Engineer: What is the starting design, and how does it sit?

Analyst: It is an antibody Fv against a DUF736 domain-containing protein from Alphaproteobacteria. All structures and outcomes here are computed, not measured.

Engineer: The target sequence: MIRIGEFREHGDGYSGRLEMLGLRAAVLILPATRSDVRNAPDFRVHAGETADGPEIGAAWKRTGERAGAYLAVVVDDPQLPRAIRANLFRPTIEGQPHLLFWQRNRRRRETEQQ

The starting Fv, numbered sequentially along each chain: VH: QVQLQESGAEVMKPGASVKISCKATGYILANFFLEWMKQRPGGGLEYIGEIDLSDGDTYYNEKFKGKATFTADTSSNTAYMQLSSLTSEDSAVYYCARGNSAFAYWGQGTTLTVSS VL: DIELTQSPATLSVTPGDSVSLSCRASQSLEYDLHWYQQKSHEPPRLLIKYLYMLNSGIPSRFSGSGSGTDFTLSINSVETEDFGMYFCGQDYEFPYTFGGGTKLEIK

Computed backbone of the complex, before any changes:
Amino acid sequence: MIRIGEFREHGDGYSGRLEMLGLRAAVLILPATRSDVRNAPDFRVHAGETADGPEIGAAWKRTGERAGAYLAVVVDDPQLPRAIRANLFRPTIEGQPHLLFWQRNRRRRETEQQ
Amino acid sequence: QVQLQESGAEVMKPGASVKISCKATGYILANFFLEWMKQRPGGGLEYIGEIDLSDGDTYYNEKFKGKATFTADTSSNTAYMQLSSLTSEDSAVYYCARGNSAFAYWGQGTTLTVSS
Amino acid sequence: DIELTQSPATLSVTPGDSVSLSCRASQSLEYDLHWYQQKSHEPPRLLIKYLYMLNSGIPSRFSGSGSGTDFTLSINSVETEDFGMYFCGQDYEFPYTFGGGTKLEIK
Repeated sequence: MIRIGEFREHGDGYSGRLEMLGLRAAVLILPATRSDVRNAPDFRVHAGETADGPEIGAAWKRTGERAGAYLAVVVDDPQLPRAIRANLFRPTIEGQPHLLFWQRNRRRRETEQQ
Repeated sequence: QVQLQESGAEVMKPGASVKISCKATGYILANFFLEWMKQRPGGGLEYIGEIDLSDGDTYYNEKFKGKATFTADTSSNTAYMQLSSLTSEDSAVYYCARGNSAFAYWGQGTTLTVSS
Repeated sequence: DIELTQSPATLSVTPGDSVSLSCRASQSLEYDLHWYQQKSHEPPRLLIKYLYMLNSGIPSRFSGSGSGTDFTLSINSVETEDFGMYFCGQDYEFPYTFGGGTKLEIK
């Protein structure tokens, strides 16, 4: 798994940064407003360190059989060459940050390769 | 500003081949997938396939294998789609689009008319 | 291939009305469903990505919702510039597919 960021709890959300080649950016993950809308995101992702930054993504609470509770995160901003799809996992050791791991995009089921 | 510029309208005879270009400005194509779509009169969009401009790998919808061929020239920031053995069923508007983050940028479309 | 079925085929409304457009998928898409607008003689324009996210420059009167296989595009207080075709599209599974479209026209 490829790590592309680290976050710490910040209120009911998370504050941290994306750390990739050619990119270091502060990111804030905030709880979304509660809604009856089905499959609405649980969190909204903002660029910068405050809620005033532009919204650049969303996250959904998930539960994995091996990982337990985690966040499925998408970051999609016009300045990015591709959408970033990632999972935010809780630390296994208290006091360490939550780590954001890049997830390979789902591309194809039947594709010809050369 | 990111833009995709397609080549101009084409009128072709059955049995011919045509090559449609898609030139990017405002970013470097080599970092992206480029998608190709077909739209016939009546409005439906059909996905043809894509080219990964980082390595030149191509992926085709089975429906268009043997019909469409994708290439690219990253030095000129231009991708190409060749359509072979043209028939009247190939008359449509063809779009290129930037992929892998929903299709946020589209070319203006290339109208192809195949006339007997 | 994943089928996307849009309904209604045509929706006639007066400016100021609020409307909802439906898209149904033949299998679950998670969050990989997007909405596009197309006006005559123009390329499609991305409105909503990942079910809910407004694309840059899109007015807030547009919103997306849905889950599983049933998805909705809503337009709150339709403006005259909103008339045209609307498509849903998926990039969950290759080959990518689009719905047949809903035409939004003036009553």

Analyst: VL Y31 and Y50 cover the target's strand residues W60, V74 and D76. VH F32 and F33 meet its loop at P81 and R82, while acidic residues from both chains pair with target R85, R106 and R107. This is our first reference.

Engineer: What about VH F32→Y/D57→E? F32 rests on target P81, and D57 has no steady contact.

Analyst: Predicted affinity is lower, and the variant has no reliable pose. Both mutations are conservative, and their effects can't be separated.

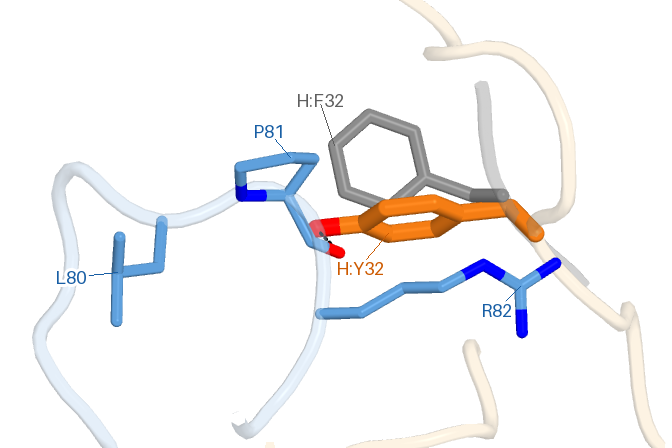
VH F32→Y near target P81, with the old side chain gray, the new one orange and target residues blue. Here and below, any dashes link polar atoms that lie close in one sampled model; the discussion ignores those that don't recur across predictions.

Engineer: VL Y31→D/Y50→K? Y31 touches target W60 and V74 and hydrogen-bonds to R85; Y50 touches V74 and hydrogen-bonds to D76.

Analyst: The modelled interface deteriorates sharply, with no dependable pose. Replacing two rings with charges probably leaves the hydrophobic patch poorly covered.

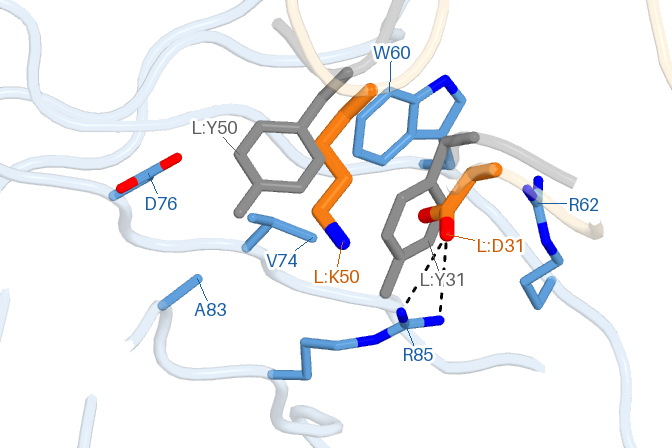
VL Y31→D/Y50→K with target W60, V74, D76 and R85.

Engineer: And VH S101→Y/VL Y31→D? S101 lies against target A83, and Y31 covers W60 and V74.

Analyst: That is strongly disfavored by the calculation, and the placement is uncertain. Losing the VL ring could matter, as could added bulk in CDR-H3.

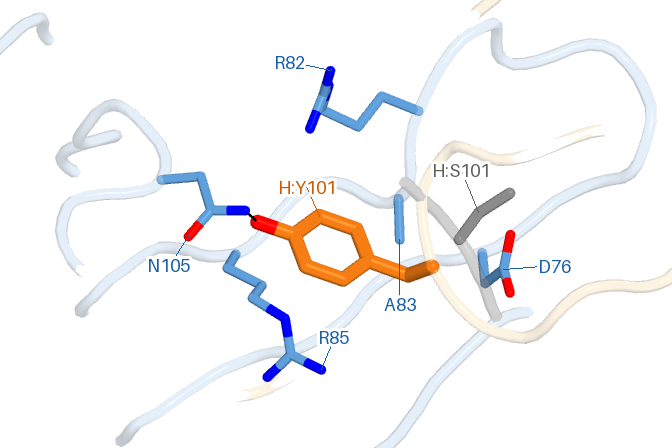
VH S101→Y near target A83 and R85.

Engineer: With those same starting contacts, how does VH S101→R/VL Y31→S do?

Analyst: It is predicted to weaken binding greatly, with no settled pose. Serine can't replace a ring's surface, and arginine may be repelled by this arginine-rich site.

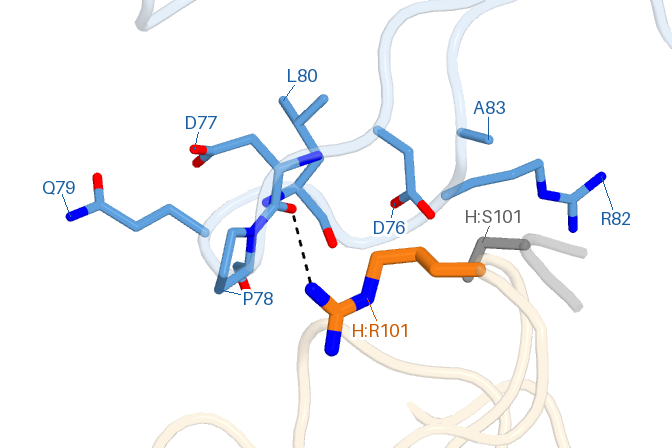
VH S101→R near target D76, R82 and A83.

Engineer: VH D57→R/S101→N? Of the two, only S101 steadily touches the target, at A83.

Analyst: The modelled interaction gets much weaker, and no clear pose emerges. Added positive charge or crowding at 101 could be responsible.

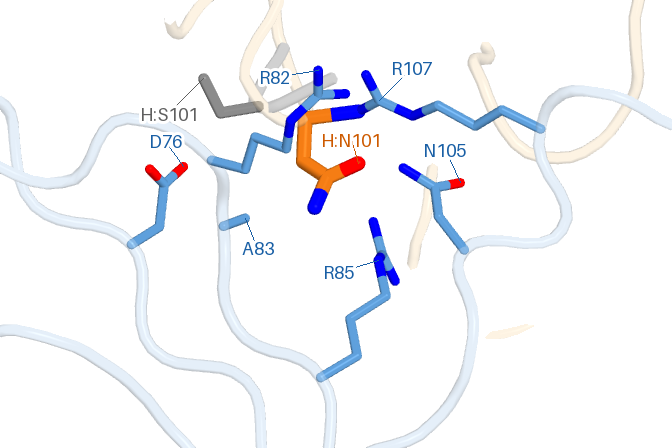
VH S101→N near target R82, A83 and R85.

Engineer: VL K49→M changes a framework lysine that forms a salt bridge with target D76.

Analyst: Predicted affinity is far lower, and the pose is unreliable. Methionine is similar in length but uncharged, suggesting that D76 needs the lysine's amino group.

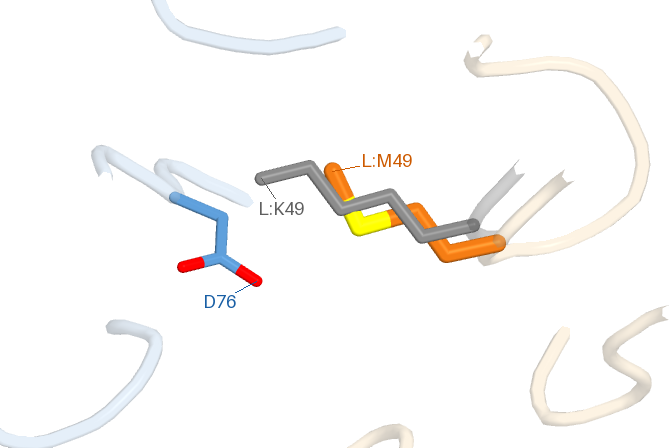
VL K49→M beside target D76.

Engineer: What about VL E93→D/F94→D? E93 pairs with target R106, and F94 only grazes E110.

Analyst: The modelled interface improves, making this the reference. D93 has no steady contact, but D94 forms a salt bridge with target R107. VH E50 also pairs with R82, VH Y59 meets R107, and VH R98 bonds to the P78 backbone. Extra negative charge plausibly suits this run of arginines.

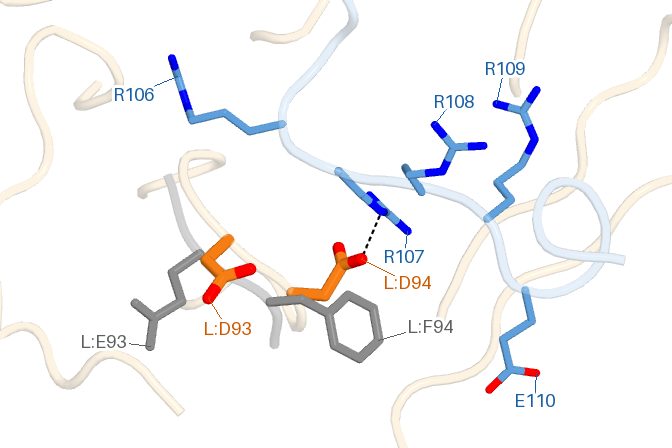
VL E93→D/F94→D with target R106, R107 and E110.

Engineer: VL D32→E, at the salt bridge with target R85?

Analyst: The calculation strongly disfavors it and finds no dependable pose. The charge is unchanged, so the extra length may fit badly in these surroundings.

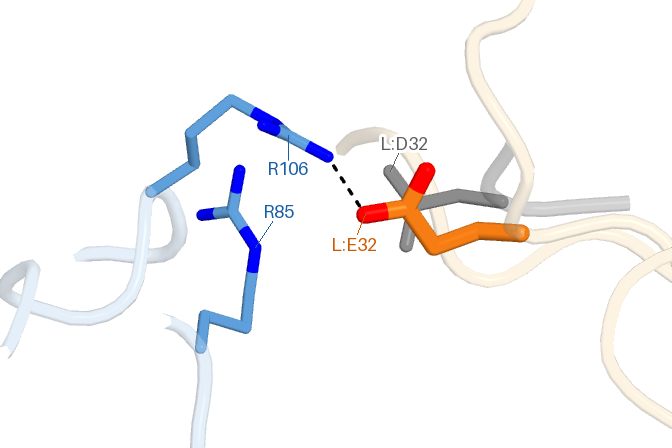
VL D32→E near target R85 and R106.

Engineer: VH F33→S/VL Y31→R? F33 touches target R82, and Y31 touches W60, V74 and R85.

Analyst: The modelled interaction gets far weaker, with no trustworthy placement. Two rings go and a positive charge arrives near R85; either change might be costly.

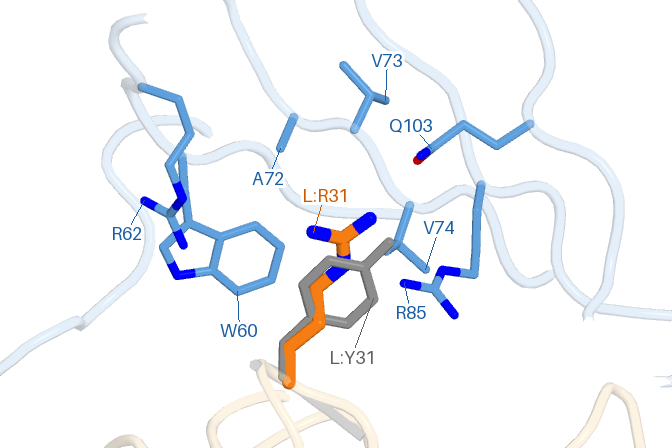
VL Y31→R with target W60, R62, V74 and R85.

Engineer: VH Y59→L/VL D32→E/D91→S/P95→Y? Y59 touches target R107, D32 pairs with R85, D91 brushes R85, and P95 has no steady contact.

Analyst: This is predicted to strengthen binding and becomes the reference. E32 keeps the R85 salt bridge, S91 still only brushes R85, and L59 has no steady contact. Y95 lies against target R108, which also pairs with VL D1. VL D94 gains a backbone bond to R106 and VH Y27 reaches Q79, although VH E50 loses R107.

Engineer: Why does E32 fare differently here?

Analyst: Perhaps replacing D91 relieves crowding or repulsion between acids, but no variant isolates that.

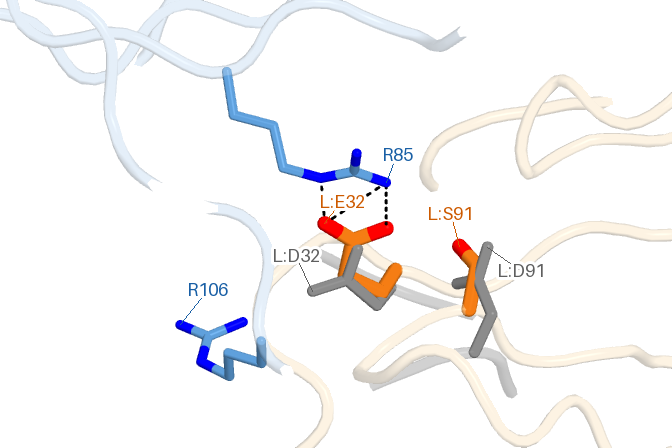
VL D32→E/D91→S with target R85 and R106.

Engineer: VH F33→P/VL E30→D? F33 rests on target R82, and E30 pairs with R106.

Analyst: Predicted affinity is higher, so both carry forward. P33 touches P81 and R82, while D30 switches to target R62. VH D52 gains a salt bridge to R82 as VH E35 loses one. VL Y92 gains a backbone bond to R106, and VH contacts from Y27 to Q79 and R98 to L80 disappear. The rearranged charge pairs may help, though neither mutation can take sole credit.

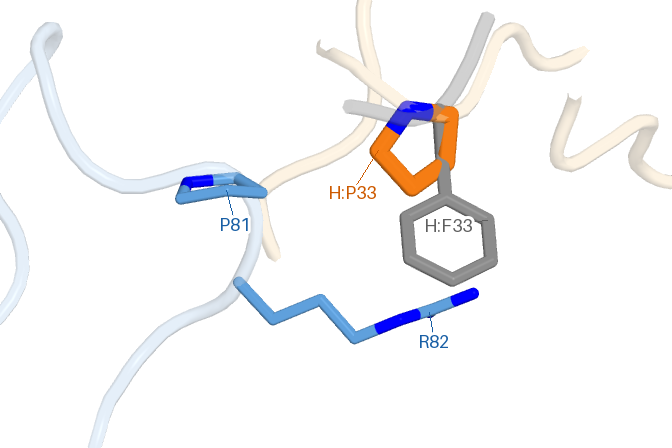
VH F33→P beside target P81 and R82.

Engineer: VH F32→L/T58→Y/VL Y52→L/M53→D? F32 covers target Q79 to P81, and T58 bonds backbone to backbone with E112. Y52 touches N39 to P41 and W60, and M53 meets E55 and G57.

Analyst: The modelled interface deteriorates badly, leaving the pose uncertain. Lost aromatic surface and an acid near E55 are both plausible causes.

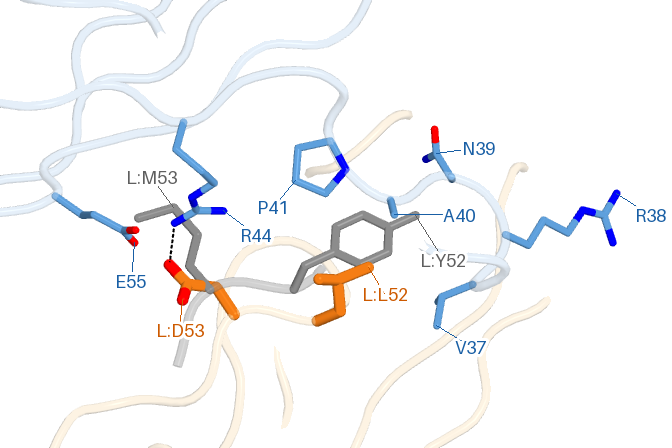
VL Y52→L/M53→D with target N39, P41, R44 and E55.

Engineer: VL Y31→F, where the ring covers target W60 and V74?

Analyst: It is disfavored by the calculation. F31 keeps both contacts, and VL E32 gains packing against R85. The hydroxyl seems useful, but the contacts don't show why.

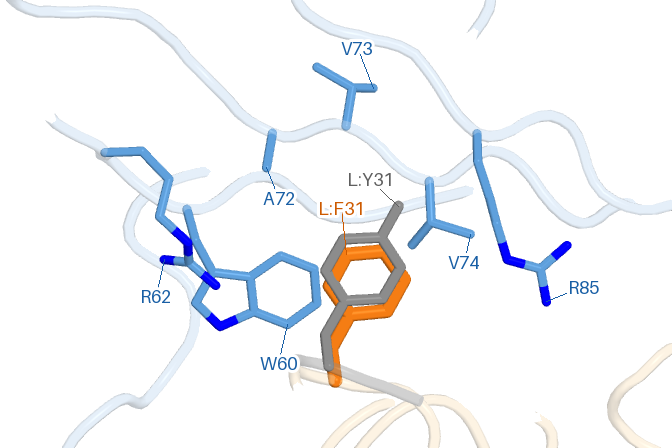
VL Y31→F with target W60, V74 and R85.

Engineer: VH D52→L/S101→E? D52 pairs with target R82, and S101 hydrogen-bonds to R85.

Analyst: Predicted affinity is much lower. L52 hardly reaches R82, and E101 lies along target D76 to P78, with a backbone bond to D76. VH N100 gains P81, but VL Y92 loses its R106 bond. Giving up a salt bridge while placing an acid beside D76 probably hurts.

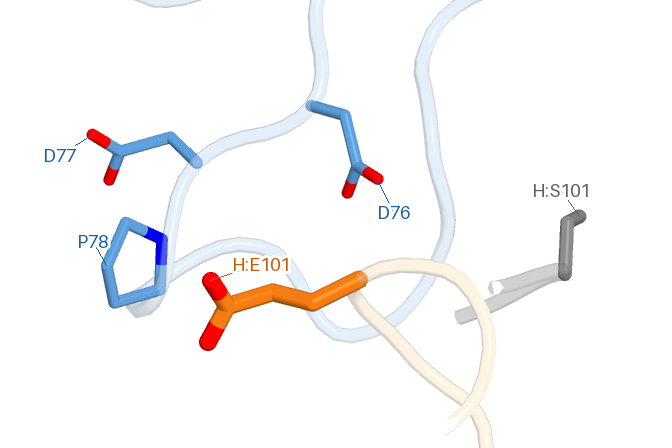
VH S101→E near target D76, D77 and P78, with the old binder laid onto the new pose.

Engineer: VH N100→S? The asparagine touches target D76 and hydrogen-bonds to the backbone of L80 and R82.

Analyst: The modelled interaction gets stronger, and this becomes the reference. S100 simply rests against R82, without those hydrogen bonds. A smaller residue may fit more easily, but the contacts alone don't explain the gain.

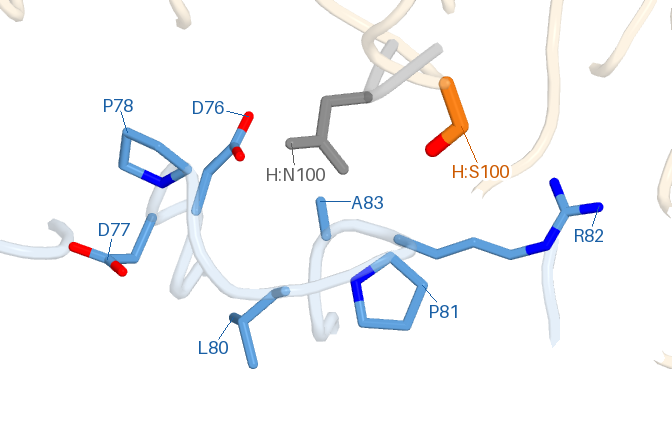
VH N100→S with target D76, L80 and R82.

Engineer: VH P33→N, where proline sits against target P81 and R82?

Analyst: That is predicted to weaken binding. N33 hydrogen-bonds to R82 and VH R98 regains the L80 backbone, but the P81 contact and VH E50's salt bridge to R82 are lost. The new bonds apparently don't compensate.

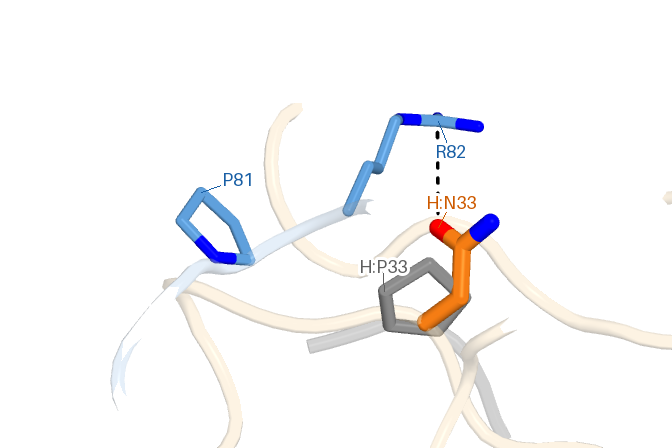
VH P33→N beside target P81 and R82.

Engineer: Which design is best overall?

Analyst: The reference carrying VH F33→P/Y59→L/N100→S and VL E30→D/D32→E/D91→S/E93→D/F94→D/P95→Y. Its predicted affinity is far higher than the start's, and its modelled interface is confident.

Its sequence: VH: QVQLQESGAEVMKPGASVKISCKATGYILANFPLEWMKQRPGGGLEYIGEIDLSDGDTLYNEKFKGKATFTADTSSNTAYMQLSSLTSEDSAVYYCARGSSAFAYWGQGTTLTVSS VL: DIELTQSPATLSVTPGDSVSLSCRASQSLDYELHWYQQKSHEPPRLLIKYLYMLNSGIPSRFSGSGSGTDFTLSINSVETEDFGMYFCGQSYDDYYTFGGGTKLEIK

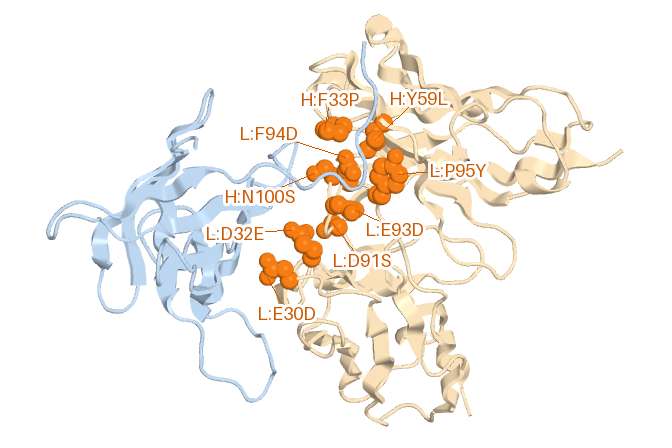
The whole final complex, with the target pale blue, the binder pale orange and side chains that differ from the start as orange spheres.

Engineer: So what does this target want from a binder?

Analyst: The predictions favor acids facing its arginines: VH E50 and D52 at R82, VL D30 at R62, VL E32 at R85, and VL D93 and D94 along R106 to R108. Target D76 instead suits VL K49 and Y50.

They also favor rings on its nonpolar surfaces: tyrosine at VL 31 over W60 and V74, VL Y52 at P41, and VH F32 and P33 at P81. In CDR-H3, serine is preferred to asparagine at VH 100. Every larger residue at VH 101 fares worse, though always alongside another mutation.

They disfavor swapping VL K49 for methionine, dropping even the hydroxyl of VL Y31, and lengthening VL D32 on its own. Variants that add positive charge also fare poorly, although that effect is never isolated.